Biochemist: Which surface of the target, a putative bacterial acetyltransferase, does this nanobody cover?

The target sequence is MRLECRPMTPQTPQPLTFDSLDTSSRDAVAELFTRTFTASEGEREGILVGNLASELAGLIDDQEVMAIGARQGDALVGCVIFSHLQFEHASRIFMLSPLAVRTAFQRQGIGSQLIRHGLEELQRRSVAVVVTYGDPAFYGKAGFQPIAPGTIQPPFPLSQPQGWLGCSLMGEPLPALPGRPTCVRPFRNPAYW

The starting nanobody is QVQLQESGGGLVQAGGSLRLSCVASGRTVSTNPMVWFRQAPGKERKFVAAIKWETTDYAESVKGRFTISRDNAKNTVHLQMNSLKPEDTAVYYCHSRGGLFGPSYWGKGTQVTVSS

Predicted complex (target, then binder):
Amino acid sequence: MRLECRPMTPQTPQPLTFDSLDTSSRDAVAELFTRTFTASEGEREGILVGNLASELAGLIDDQEVMAIGARQGDALVGCVIFSHLQFEHASRIFMLSPLAVRTAFQRQGIGSQLIRHGLEELQRRSVAVVVTYGDPAFYGKAGFQPIAPGTIQPPFPLSQPQGWLGCSLMGEPLPALPGRPTCVRPFRNPAYW
Amino acid sequence: QVQLQESGGGLVQAGGSLRLSCVASGRTVSTNPMVWFRQAPGKERKFVAAIKWETTDYAESVKGRFTISRDNAKNTVHLQMNSLKPEDTAVYYCHSRGGLFGPSYWGKGTQVTVSS
């Protein structure tokens, strides 16, 4: 005699959690960035950002690319990606980009929480500096500050240099680093800058 | 530095037309992406139309009714809105961004109200 009763799937409250992602999240990351940027920037830009995020998520490892995801239950509702910038004589520099929070979850502090979790994890990994190219008003709240001209160069010339920001994870002033760094391959397109 | 100023909003009957303008300073409209967004009361800001170089893109809800264009001599972007519907009622914002992830610049918005 076989028992046929299966428990009904309960409606469980779905708390928000923040965790490091691995490459198994690649499709969810790509979908999140495609949909979010399509809603905010249009279909063409959504495809570009989604493809970039997919390539980065495929490279998540212990050394070069790290991603933090925000989940409600099993659903990915936010993601921030960090990638290594290699300078000639410095190797403990990461860049924050890209960042997305699913449209329905925006304006709830999730983006700031993603950044905070990522910076804490990079600090545990002895990363010294994180840089980003973005909105100073938004990233300033997370401790990012303008980088003095010529101090830390971006991988490519920037269309809006005022958006080049840095955050020291070691409590020291941002160092002067000669030369342009090398970014991970998915970012090696001048048009992104 | 970069400043965007919208104009041309107003009250119009359903089926009517309006032409919005966004004058940019500190940024050249011919070489930078320019985007229109709208925000209805109590709703999230939503993409409407974009122009970059020779390429245009439109939200599905406005395709065939709205046309984005630019006047490089006046450093101005226009949104021609035809066959307006009450659901097009919103504040319309002009937007531009440095590269794919750089800083965003927004105008203060212009109100469009479509009455039935």

Structural biologist: Numbering sequentially along each chain, it covers a helical stretch with the target's acidic E41, E43 and E45, a hydrophobic patch around V49, L52, P98 and Y192, and loops near Y133 and Q160. The structures and outcomes are all computed, with each effect judged from a predicted interface and nothing measured in the lab.

Biochemist: What about G98Q in the binder's CDR3? The glycine only grazes the target's Y133, S159 and Q160.

Structural biologist: Predicted binding is reduced. No reliable pose emerges, so there are no new contacts to read. The loop may need glycine's small size or backbone freedom here.

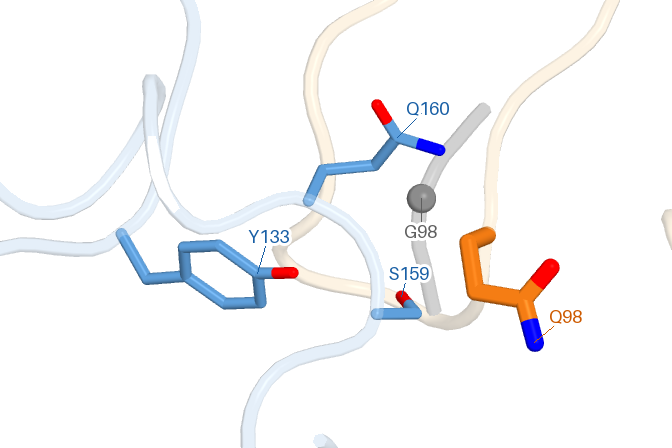
G98Q near the target's Y133, S159 and Q160, with the old side chain gray, the new one orange and target residues blue. Throughout, dashed lines are the polar contacts of just the one model drawn; a bond that most other predictions lack is treated as absent in the text.

Biochemist: And Y105T? This CDR3 tyrosine rests on the target's Q160 and hydrogen-bonds to Q162.

Structural biologist: It is predicted to bind better and becomes the running best. Threonine makes no lasting target contact, but the binder's P103 now lies against the target's Q162, and the binder's K52 forms a salt bridge with the target's E45. Removing the ring may let the nanobody settle more favorably.

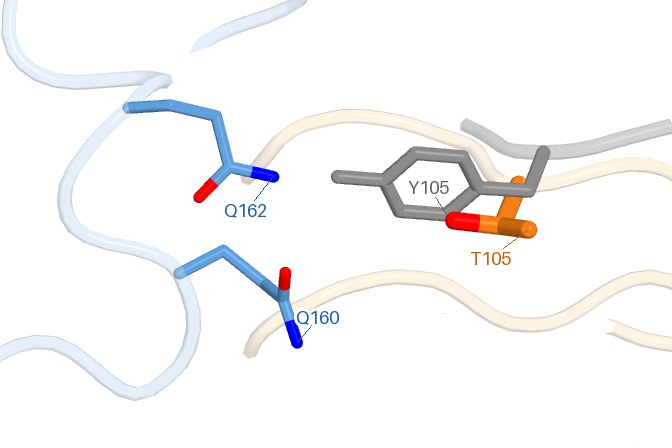
Y105T with the target's Q160 and Q162.

Biochemist: With T105 in place, what does L100R do? The CDR3 leucine touches the target's V49 and Y192, and its backbone hydrogen-bonds to that of Y192.

Structural biologist: Predicted affinity decreases. Arginine contacts the target's L48, V49 and Y192 and forms a salt bridge with E45, but the backbone bond disappears. The binder's F101 also loses the target's F37, and its P103 loses P136. The added charge pair apparently cannot make up for a less well seated loop.

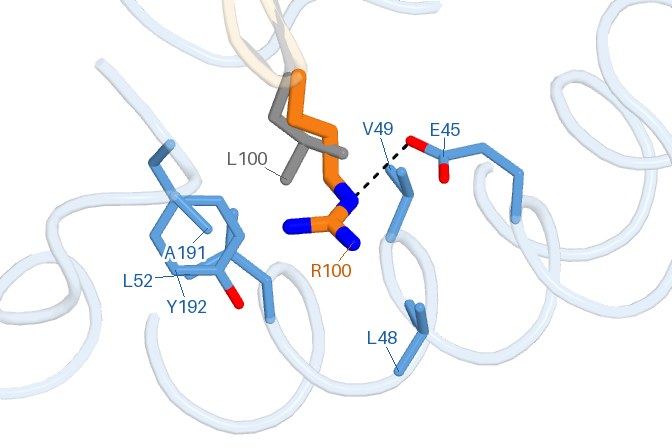
L100R among the target's E45, L48, V49, L52, A191 and Y192.

Biochemist: How about H95K, at the base of CDR3, where histidine just brushes the target's E41?

Structural biologist: Predicted binding is essentially unchanged, so H95 stays. Lysine pairs with E41, the binder's R97 pairs with the target's E45, and its L100 reaches L48, while its P103 loses P136. These changes may simply offset one another.

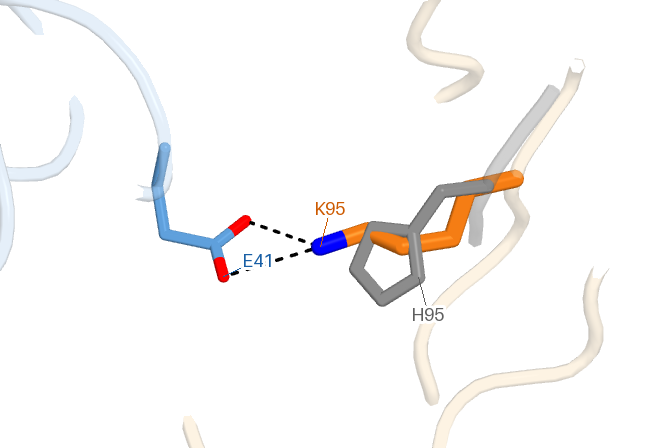
H95K beside the target's E41.

Biochemist: In CDR2, T55 leans on the target's R44. What happens with T55E?

Structural biologist: The mutant comes out about level in the prediction and is not kept. Glutamate retains the contact and adds a salt bridge with R44. Such a pair may be worth little when water competes for both charges.

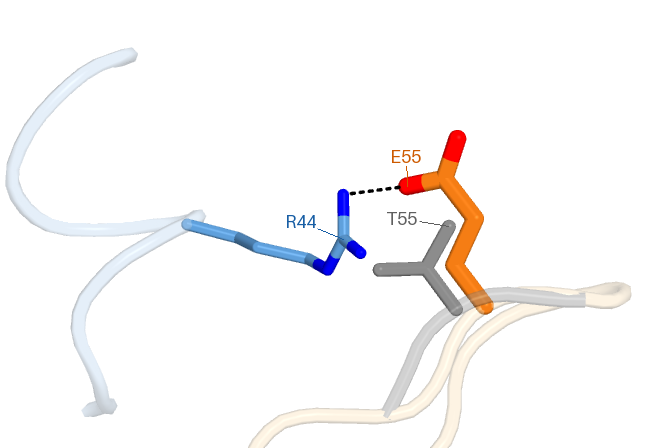
T55E beside the target's R44.

Biochemist: What of F101Y? This CDR3 ring nestles against the target's F37, V49, L52 and P98.

Structural biologist: It is predicted to bind far worse, and the model cannot place the binder with confidence. Tyrosine adds only a hydroxyl, but this pocket is hydrophobic and probably offers it neither room nor a hydrogen-bond partner.

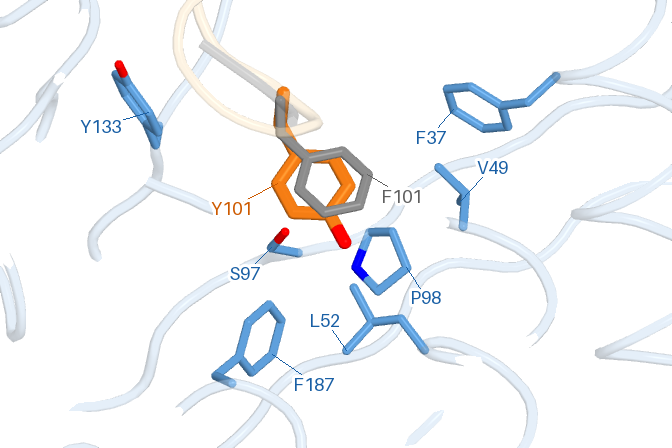
F101Y with the target's F37, V49, L52, S97, P98, Y133 and F187.

Biochemist: And L100F, replacing the leucine that lies on the target's V49 and Y192 and bonds to the Y192 backbone?

Structural biologist: That is predicted to destabilize the complex. Phenylalanine keeps both interactions with Y192 but touches L48 instead of V49, and the binder's P103 again comes off the target's P136. Together with the arginine result, this suggests that leucine's size and shape matter, beyond its being hydrophobic.

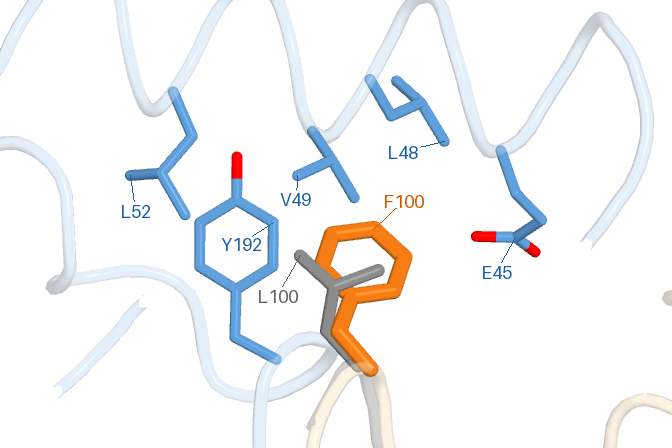
L100F among the target's E45, L48, V49, L52 and Y192.

Biochemist: The binder's K52, in CDR2, has that salt bridge to the target's E45. How does K52R fare?

Structural biologist: Predicted affinity increases, and R52 joins T105 in the running best. Arginine forms the same bridge, so the contacts alone don't explain the gain. Its flat guanidinium group may meet the carboxylate with better geometry.

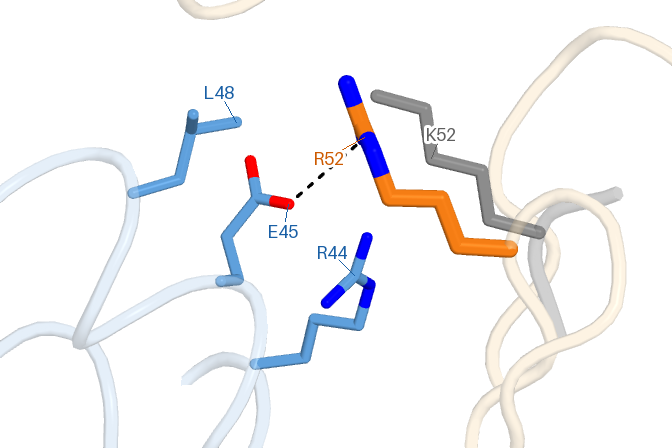
K52R near the target's R44, E45 and L48.

Biochemist: On that background, what about G98N, at the glycine lightly touching the target's Y133, S159 and Q160?

Structural biologist: It comes out far behind in the prediction. Asparagine hydrogen-bonds to S159 and lies against S159 and Q160, and the binder's L100 gains contact with the target's E45. However, the binder's G99 loses its backbone bond to S159, its D57 leaves the target's E43, and its framework E44 loses a salt bridge with the target's R107. As with glutamine, a side chain here probably disturbs the loop, and the effect seems to spread across the interface.

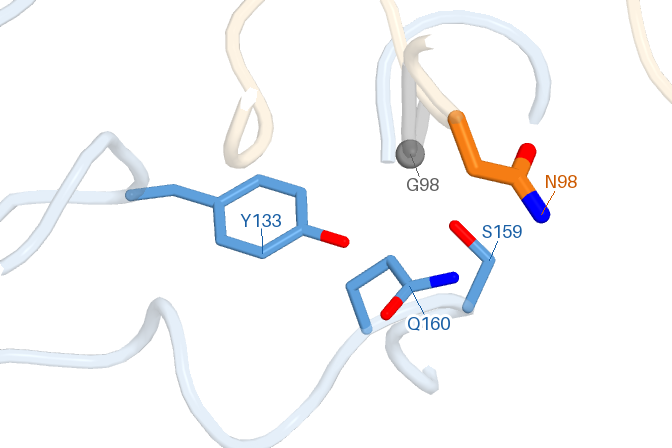
G98N near the target's Y133, S159 and Q160.

Biochemist: In the running best, the backbone of CDR3's S104 hydrogen-bonds to the target's D135. What does S104Y do?

Structural biologist: Predicted binding is reduced. Tyrosine hydrogen-bonds to the target's E41, but the D135 bond is gone, as is the contact of the binder's P103 with P136. The larger residue may pull this part of CDR3 off the target loop.

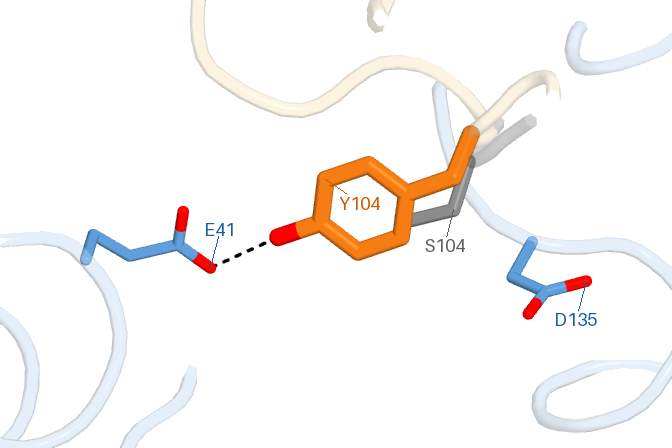
S104Y with the target's E41 and D135.

Biochemist: And S104N, at the same serine bonded to the target's D135?

Structural biologist: This mutant is also predicted to bind worse, so serine stays. Asparagine holds no steady contact with the target. Both replacements lose a bond made by the backbone, which suggests that the small serine helps that backbone sit in position.

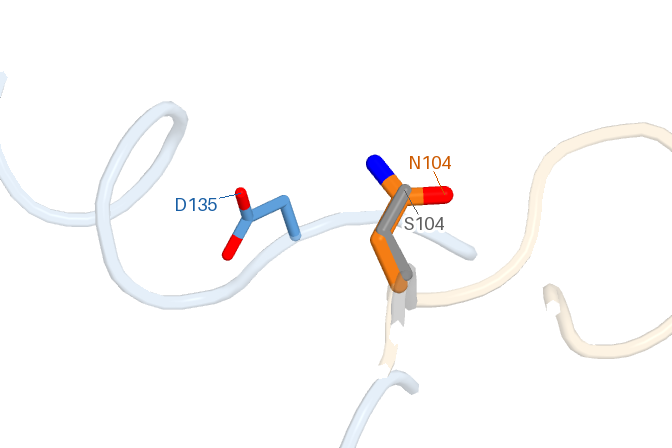
S104N beside the target's D135.

Biochemist: What happens with F101G, at the ring held by the target's F37, V49, L52 and P98?

Structural biologist: Predicted affinity decreases sharply, and no dependable pose is found. Glycine presumably leaves the pocket empty and loosens the loop. Taken with the tyrosine result, it points to phenylalanine as a closely fitted anchor.

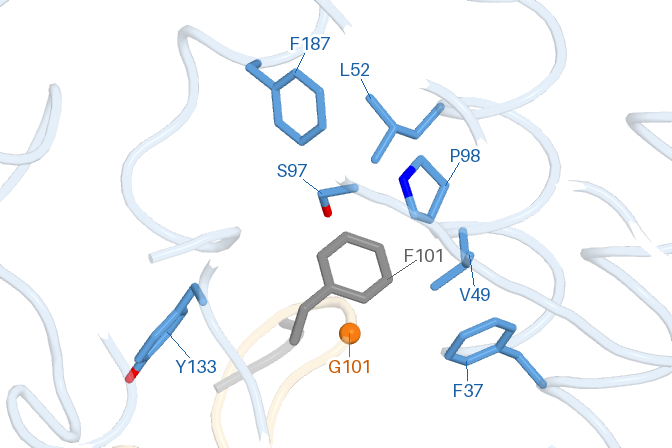
F101G with the target's F37, V49, L52, S97, P98, Y133 and F187.

Biochemist: In CDR1, P33 has no persistent contact with the target. What about P33R?

Structural biologist: It is predicted to stabilize the complex greatly, and it enters the running best. Arginine forms salt bridges with the target's E41 and E45, hydrogen-bonds to the E41 backbone and lies along E45. The binder's D57 also stops pressing on the target's E43, removing a close approach of two negative charges. The gain likely comes from an idle position now engaging two glutamates, perhaps helped by that relief.

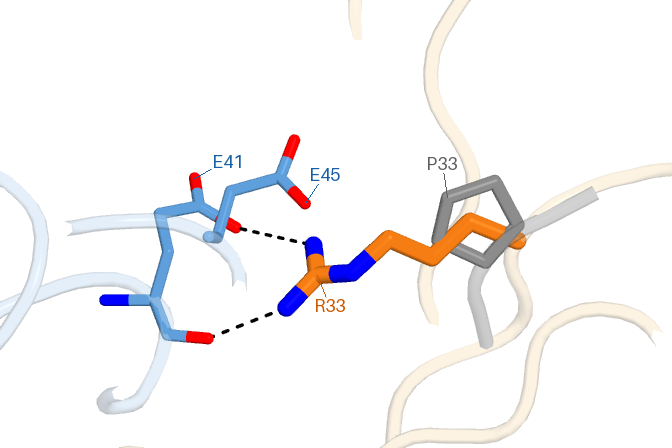
P33R with the target's E41 and E45.

Biochemist: With R33 carried forward, how does T55L do, where threonine still rests on the target's R44?

Structural biologist: Predicted binding is about the same, and T55 remains. Leucine simply takes over the contact with R44. Threonine, glutamate and leucine all behave alike, so this position appears tolerant.

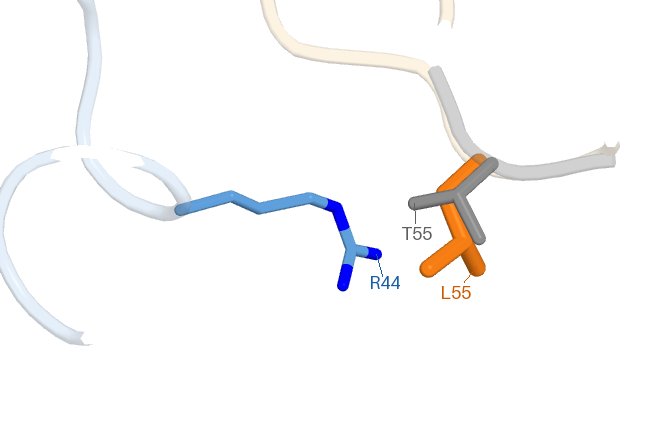
T55L beside the target's R44.

Biochemist: And G99V? This CDR3 glycine hydrogen-bonds through its backbone to the target's S159.

Structural biologist: Predicted binding is severely reduced, and the binder's placement becomes uncertain. A branched side chain may crowd the target, or forbid a backbone shape that glycine allows.

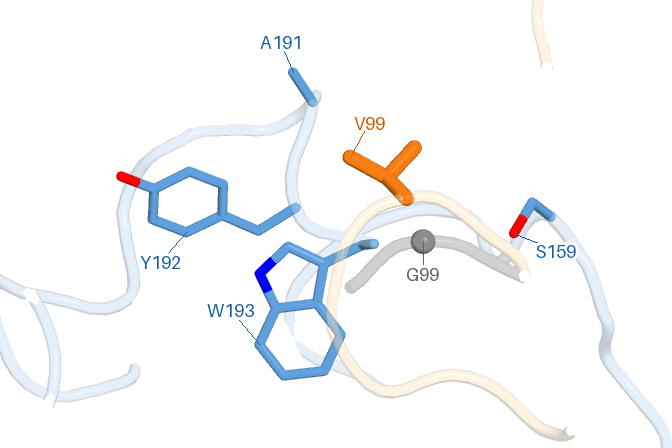
G99V near the target's S159, A191, Y192 and W193.

Biochemist: So which design is best overall?

Structural biologist: The one with P33R/K52R/Y105T. It is predicted to bind far better than the starting nanobody, and its interface is modelled with confidence.

Its sequence is QVQLQESGGGLVQAGGSLRLSCVASGRTVSTNRMVWFRQAPGKERKFVAAIRWETTDYAESVKGRFTISRDNAKNTVHLQMNSLKPEDTAVYYCHSRGGLFGPSTWGKGTQVTVSS

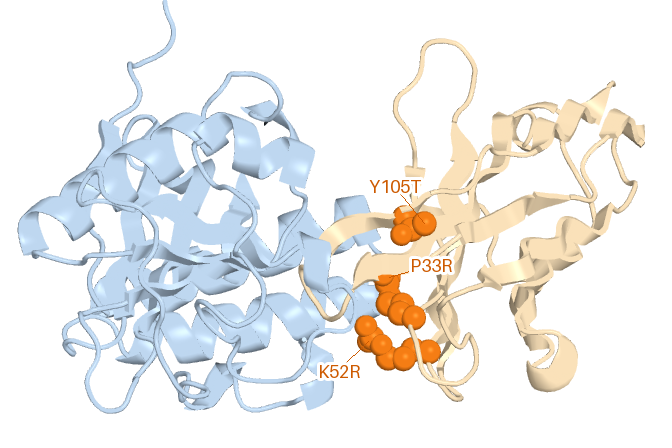
The whole final complex, with the target pale blue, the binder pale orange and the side chains that differ from the start as orange spheres.

Biochemist: What does this target want from a binder?

Structural biologist: The predictions favor a closely fitted CDR3 beside a cluster of positive charges. The binder's F101 fills the pocket formed by the target's F37, V49, L52 and P98, and its L100 covers L48, V49 and Y192. Its P103 lies across the target's Y133 to P136 and Q160, Q162 and G163. Backbone hydrogen bonds from binder positions 99, 100 and 104 fasten the loop, with glycine preferred at 98 and 99, serine at 104, and threonine over tyrosine at 105.

For the target's E41 and E45, the predictions favor arginines at binder positions 33 and 52, alongside the original R97. The binder's E44, F47 and D57 add contacts, though they are not varied here, and position 55 accepts quite different side chains.

They disfavor side chains on the two glycines, larger residues at 100 or 104, and either adding a hydroxyl or removing the ring at 101. An extra salt bridge is not enough by itself: those from positions 55 and 95 leave predicted binding unchanged, and the one from 100 comes with a net loss.